Swapping side chains on a minibinder for a phage glutaredoxin

The target is a glutaredoxin family protein from an unclassified Caudoviricetes virus.

Target sequence: MITIYGKTNCPSCVTAKALLDSKSIGYEYKQLDKDYTVDDLMTVFMEHGVNPRAGLPLVVEDGNVLTLEELKTL

Starting binder sequence: MSRAERKDKLAELMLIIFSKFFEIFENNGADALDGLDLDGDDDELDSLIDSLDIDEVEDEEIDEEEVKELYRENRSEVRRYARRFIRWLRRRRA

Computed backbone of the complex, before any changes:
């Protein structure tokens, strides 16, 4: 299961969705301030031990954070 | 700036601040900042946050003036998020 945590006005979020769509890989997209809050985002970063400097979009597959480069290789 | 754009920028500010704290704990272990009293006066926490150089970010999505304004306008929320994050870092000790 892949989940994308994104925000408004985010070209990299669009890129992540397009990459997964092009590979016909299913994912759930969550939008900041609609589907989750900054508090929820903090919890996600803390649970995965991810350096928050990576920023959004945050792509999680089965508890593992993926970069855009890693999405390209799926 | 619309409310949605302000929320996006606040989230970016918080991620920068968290990365600075995360780095401190990563370099010094789970006991980093044990001397900081999170239940006390806000002055000590405010001084710590001010010392993080958050306005030296070279990011396309946020500039120095915007960081300063967002921090000033949202100081109480920034403190709340910082406290939560520091408490979490303390709790995850092995």
């Amino acid at each position: 299961m892949i989940t994308i945590y994104g925000k408004t006005n985010c070209p990299s979020c669009v890129t992540a969705k397009a990459l997964l769509d092009s590979k016909s890989i299913g994912y759930e997209y969550k939008q900041l301030d609609k589907d989750y809050t900054v508090d929820d985002l903090m919890t996600v970063f803390m649970e995965h031990g991810v350096n928050p400097r990576a920023g959004l979009p945050l792509v999680v597959e089965d508890g593992n954070v993926l970069t855009l480069e890693e999405l390209k290789t799926l | 700036m619309s409310r949605a754009e302000r929320k996006d920028k606040l989230a970016e500010l918080m991620l920068i601040i968290f990365s600075k704290f995360f780095e401190i704990f990563e370099n010094n272990g789970a006991d980093a900042l044990d001397g900081l009293d999170l239940d006390g006066d806000d002055d000590e926490l405010d001084s710590l946050i001010d010392s993080l150089d958050i306005d030296e970010v070279e990011d396309e999505e946020i500039d120095e003036e915007e960081v300063k304004e967002l921090y000033r306008e949202n100081r109480s929320e920034v403190r709340r998020y910082a406290r939560r994050f520091i408490r979490w870092l303390r709790r995850r000790r092995a």

Every structure and binding change here comes from a computer prediction, and none has been measured.

1. Problem: Is a mutant with S to G at position 19, F to Q at 22 and W to Y at 88 predicted to bind better or worse than the starting baseline? Solution: Neither, it's about the same. In binder helix 1, G19 and Q22 largely let go of the target's N51 to R53 stretch. In helix 3, Y88 keeps its contact with target M46 and adds a hydrogen bond to that residue's backbone, so loss and gain may cancel.

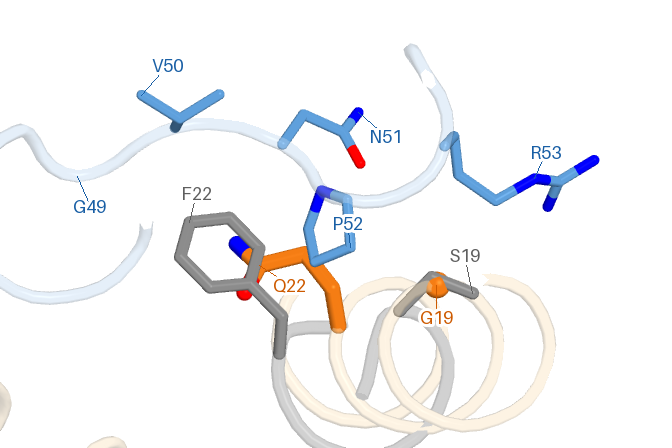
F to Q at 22 and S to G at 19 beside target N51, P52 and R53, with old side chains gray, new ones orange and target residues blue. The close-ups each come from a single predicted structure, whose polar contacts are dashed; the text counts only contacts that most of the models share.

2. Problem: Is D to S at position 8, with S to G at 19, predicted to bind more strongly? Solution: No, it appears comparable. Early in helix 1, serine keeps aspartate's hydrogen bond to the backbone of target T8 but loses the packing against target K7 and T8. G19 again loosens its hold, while binder E23 gains a hydrogen bond to target N51.

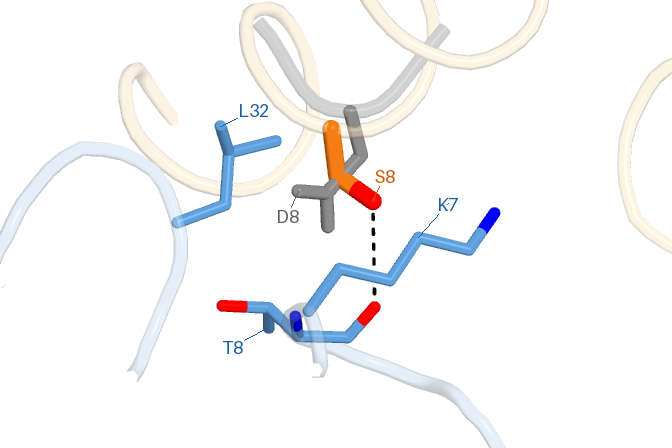
D to S at 8, near target K7, T8 and L32.

3. Problem: Is L to E at position 15, F to N at 18 and R to W at 84 worse than the baseline? Solution: Yes, predicted binding is far worse, and the model cannot place the binder reliably. In the baseline, L15 and F18 cover a greasy patch of target L41, M42, F45 and P52, while R84 bonds to target D39 and T43. Polar groups on that patch and a lost salt bridge could each hurt.

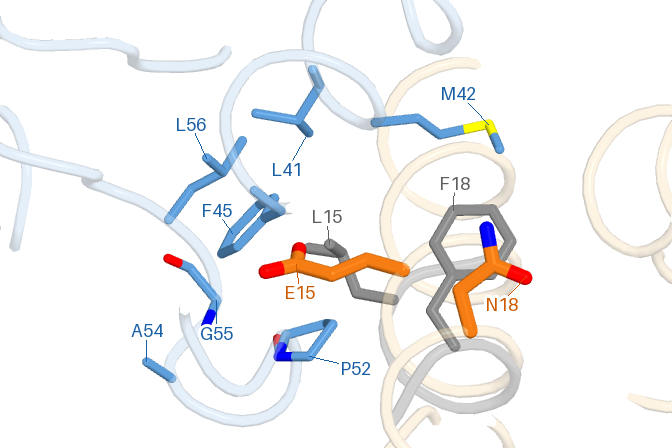
L to E at 15 and F to N at 18, overlaid on the baseline's pose near target L41, M42, F45 and P52.

4. Problem: Is S to G at position 19, by itself, affinity-enhancing, reducing or neutral? Solution: Affinity-neutral in the prediction. Serine rests against target P52 and R53, whereas glycine only grazes them. That small side chain apparently contributes little, and the starting design remains the baseline.

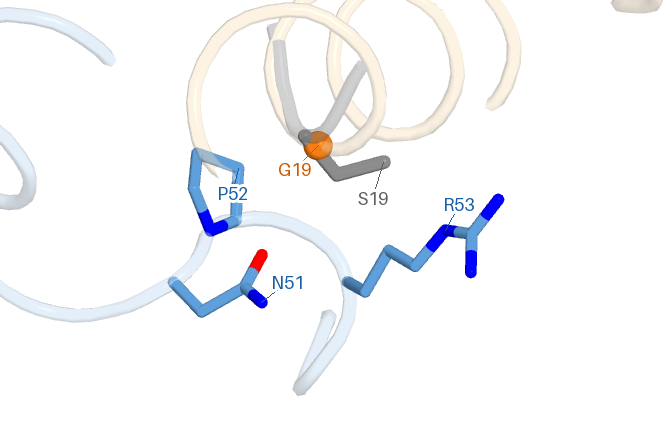
S to G at 19, beside target N51, P52 and R53.

5. Problem: Do F to K at position 22, Y to F at 81 and F to P at 85 weaken or strengthen binding? Solution: They weaken predicted binding, leaving no trustworthy pose. The original rings meet target N51 and P52 (F22), V38, D39 and M42 (Y81), and M42 and M46 (F85). Proline removes a ring from the methionines and tends to break helices, making it a plausible but unproven culprit.

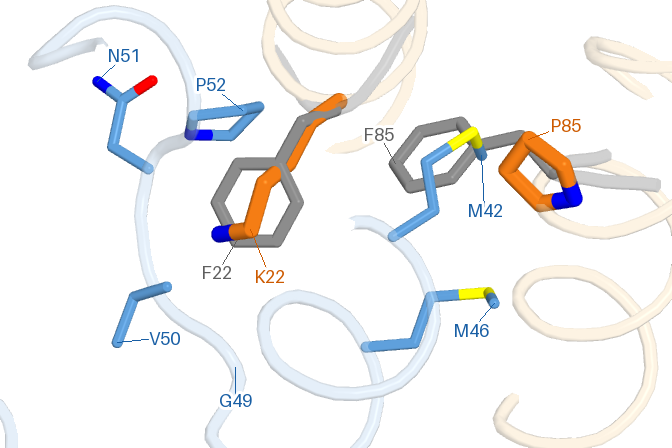
F to K at 22 and F to P at 85, with target M42, M46, N51 and P52.

6. Problem: Which way does affinity move with E to N at position 5, S to E at 19 and R to L at 84? Solution: Downward, as modelled, and the binder's placement becomes uncertain. E5 only brushes target N9 in the baseline, and S19 has proved dispensable, though a glutamate there could still interfere. Suspicion falls mainly on L84, which cannot reproduce arginine's bonds to target D39 and T43.

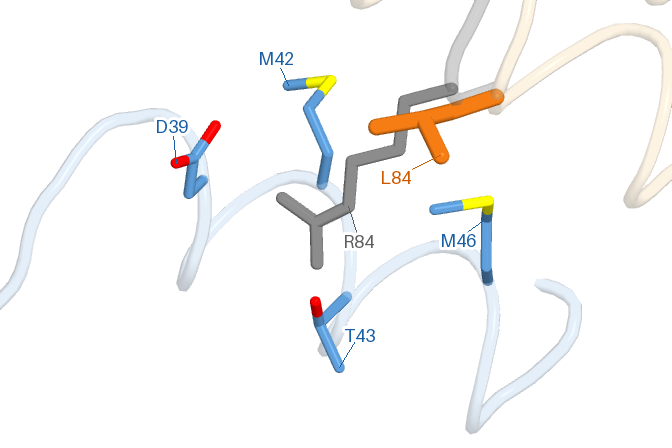
R to L at 84, with target D39, M42, T43 and M46.

7. Problem: Does a mutant with A to V at position 11, S to G at 19 and R to A at 93 bind better or worse? Solution: Better; predicted binding improves, and this becomes the baseline. In helix 1, valine settles against target L32, which alanine scarcely reaches. Since G19 alone is neutral and position 93 makes no lasting target contact, this hydrophobic fit is the likeliest explanation. Binder D8, F22 and E23 also pick up contacts, with target N9, V50 and N51 respectively.

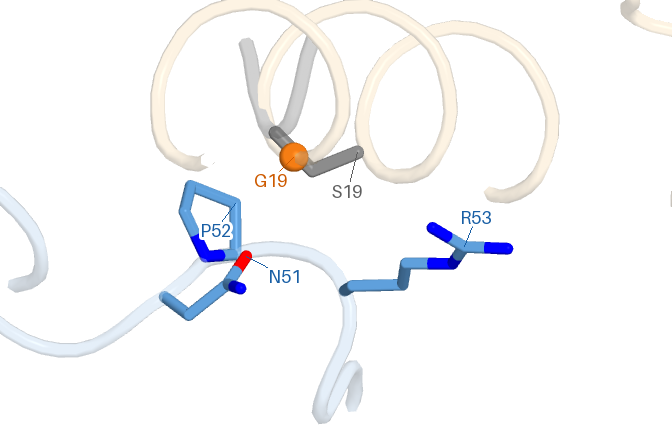
S to G at 19, with target N51, P52 and R53.

8. Problem: Is E to Q at position 12, F to H at 18 and E to G at 56 predicted to bind more strongly? Solution: No, it appears weaker. Two salt bridges disappear, from binder E12 to target K7 and from the binder's loop residue E56 to target R53. H18 still touches target M42 and P52, but offers these nonpolar residues a more polar ring. Any of the three swaps could contribute.

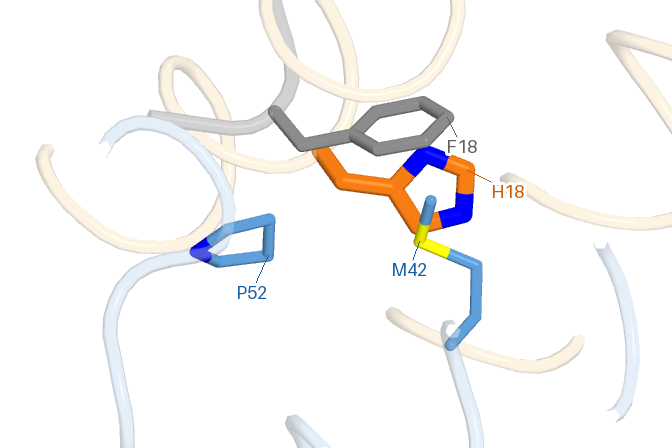
F to H at 18, against target M42 and P52.

9. Problem: Is Y to H at position 81 worse than the baseline? Solution: No, it's predicted to be better, and it is carried forward. The smaller ring in helix 3 stays against target V38 and D39 but gives up tyrosine's contact with M42 and hydrogen bond to D39. Binder R84 now reaches target M46, while binder E12 loses its salt bridge. The swap earns the credit, though these contacts don't clearly explain why.

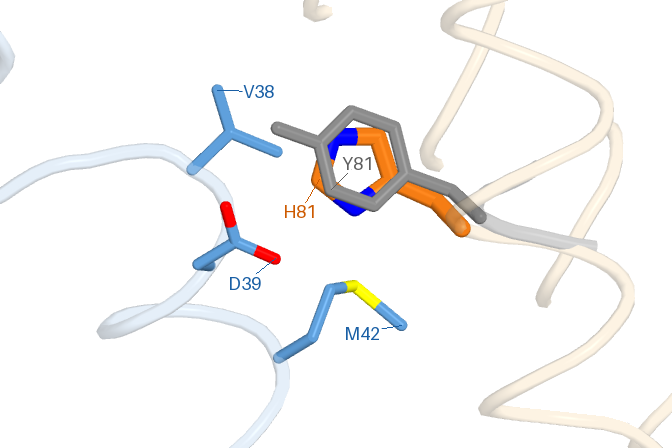
Y to H at 81, with target V38, D39 and M42.

10. Problem: Are K to R at position 7 and D to S at 8 affinity-enhancing, reducing or neutral? Solution: Affinity-enhancing, by prediction, and both join the baseline. Binder R7 keeps lysine's salt bridge to target D33. Where D8 has a hydrogen bond to target T8, S8 bonds to target K7 and the backbone of T8 and N9. A small hydroxyl may suit this loop, but S8 brings no gain in mutant 2, so arginine or the changed surroundings may matter.

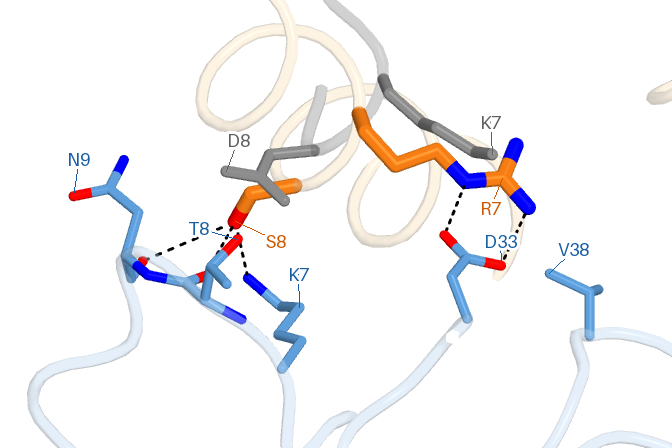
K to R at 7 and D to S at 8, with target K7, T8, N9 and D33.

11. Problem: Does F to Q at position 18 weaken or strengthen binding? Solution: It weakens computed binding. Glutamine still lies against target M42 and P52, and binder H81 even gains a hydrogen bond to target D39. Touching the same neighbours is evidently not enough: a flexible polar amide probably covers this greasy surface less well than a broad hydrophobic ring.

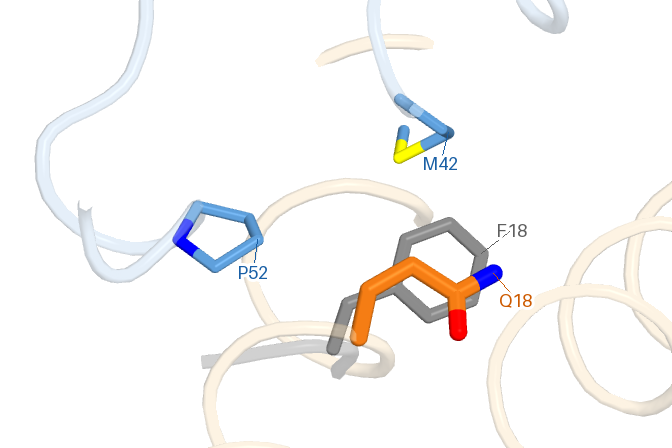
F to Q at 18, against target M42 and P52.

12. Problem: Which way does affinity move with R to T at position 7? Solution: Downward, in the prediction. Arginine forms a salt bridge with target D33, whereas short, uncharged threonine only skims L32 and D33. With no other swap involved, this suggests that the position needs reach and positive charge.

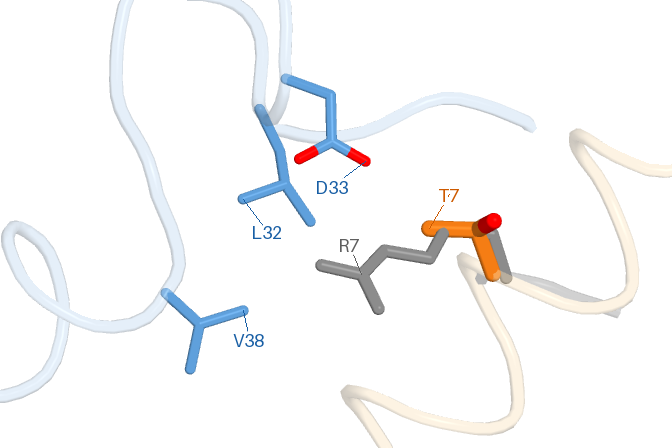
R to T at 7, near target L32, D33 and V38.

13. Problem: Does a mutant with E to D at position 23, Y to L at 71 and W to Y at 88 bind better or worse? Solution: Better, according to the model, and it becomes the baseline. D23 keeps the hydrogen bond to target N51 and salt bridge to R53, and position 71 stays off the interface. Y88 preserves tryptophan's packing against target M46 and adds a hydrogen bond to its backbone. That bond may help, but it also appears in the neutral mutant 1 and is never tested alone.

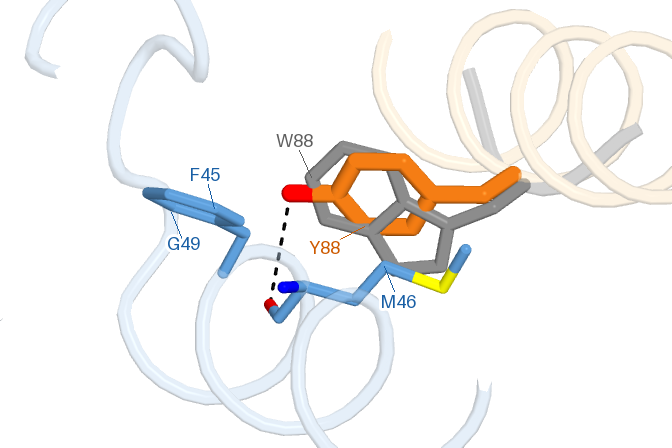
W to Y at 88, with target F45, M46 and G49.

14. Problem: Is D to S at position 55 predicted to bind more strongly? Solution: No, it appears comparable, and the baseline stands. Neither side chain in this binder loop keeps any contact with the target, so removing the charge probably goes unnoticed at the interface.

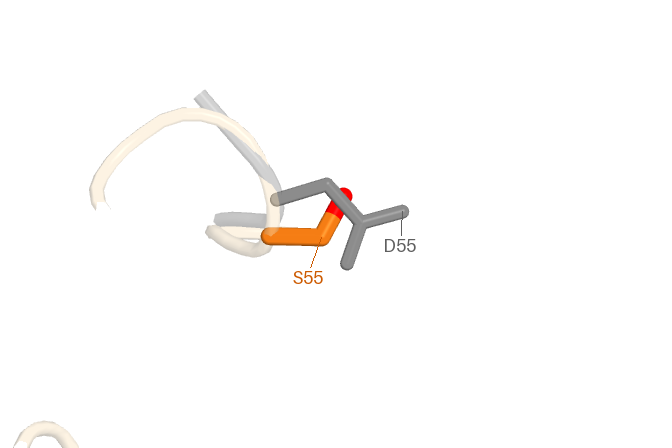
D to S at 55, with no target residue close enough to show.

15. Problem: Is F to Q at position 22, L to F at 48 and A to Q at 94 worse than the baseline? Solution: Yes, predicted binding is worse. F22 spans target V50, N51 and P52, but glutamine retains only N51, and binder Y88 loses its hydrogen bond. Positions 48 and 94 lie off the interface, which points toward Q22. Mutant 1 tolerates it, however, perhaps because Y88 arrives there at the same time to compensate.

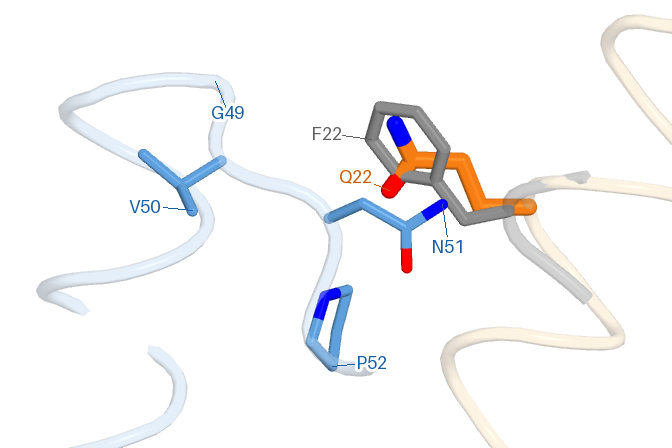
F to Q at 22, beside target V50, N51 and P52.

16. Problem: Are V to H at position 11, F to L at 18 and Y to H at 88 affinity-enhancing, reducing or neutral? Solution: Strongly affinity-reducing, as computed. H11 keeps target L32 and adds a hydrogen bond to D33, and L18 still meets target M42 and P52. But H88 loses the bond to target M46's backbone, and binder M14 and R84 slip off target V38 and M46. Poorer packing may be responsible, though no single swap can be blamed.

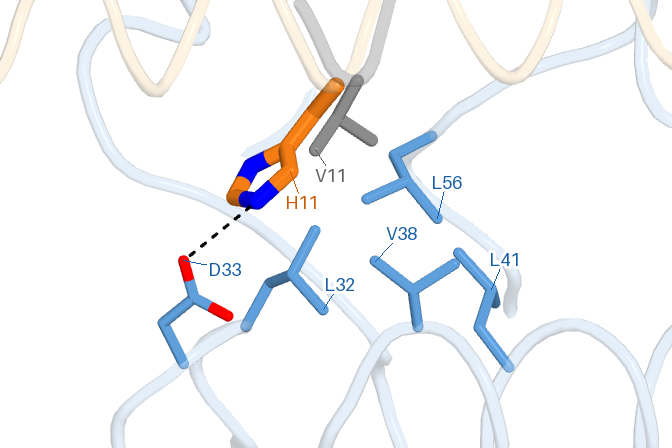
V to H at 11, with target L32, D33 and V38.

The best design overall is mutant 13, which is predicted to bind far better than the start. It carries R7, S8, V11, G19, D23, L71, H81, Y88 and A93.

Final binder sequence: MSRAERRSKLVELMLIIFGKFFDIFENNGADALDGLDLDGDDDELDSLIDSLDIDEVEDEEIDEEEVKELLRENRSEVRRHARRFIRYLRRRAA

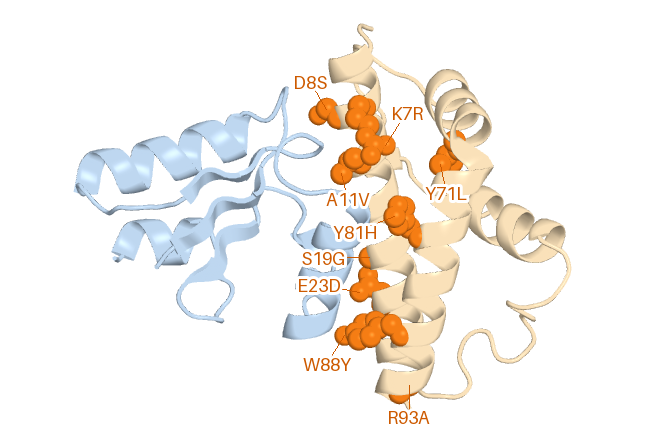
The whole final complex, with the target pale blue, the binder pale orange and side chains that differ from the start as orange spheres.

So what does this target want? The predictions favor a hydrophobic core supplied by binder helices 1 and 3. L15, F18 and F85 cover target L41, M42, F45, M46 and P52, while V11 meets L32, M14 meets V38 and F22 lies along V50 to P52. Phenylalanine at 18 is especially well supported: every mutant replacing it fares worse, including the lone swap to glutamine.

Around that core, the predictions favor matched polar partners. These are a long positive side chain at binder position 7 for target D33, arginines at 80 and 84 for D39, and an acid at 23 for N51 and R53. Histidine outperforms tyrosine at 81. Serine at 8 and tyrosine at 88 bond to the target's backbone, although each improves the prediction only in company. Positions 19 and 55 tolerate smaller residues.

The swaps to avoid are polar residues at 18 and a short, neutral one at 7. Evidence from combined swaps also argues against charge at 15, proline at 85, and giving up R84 or the ring at 22.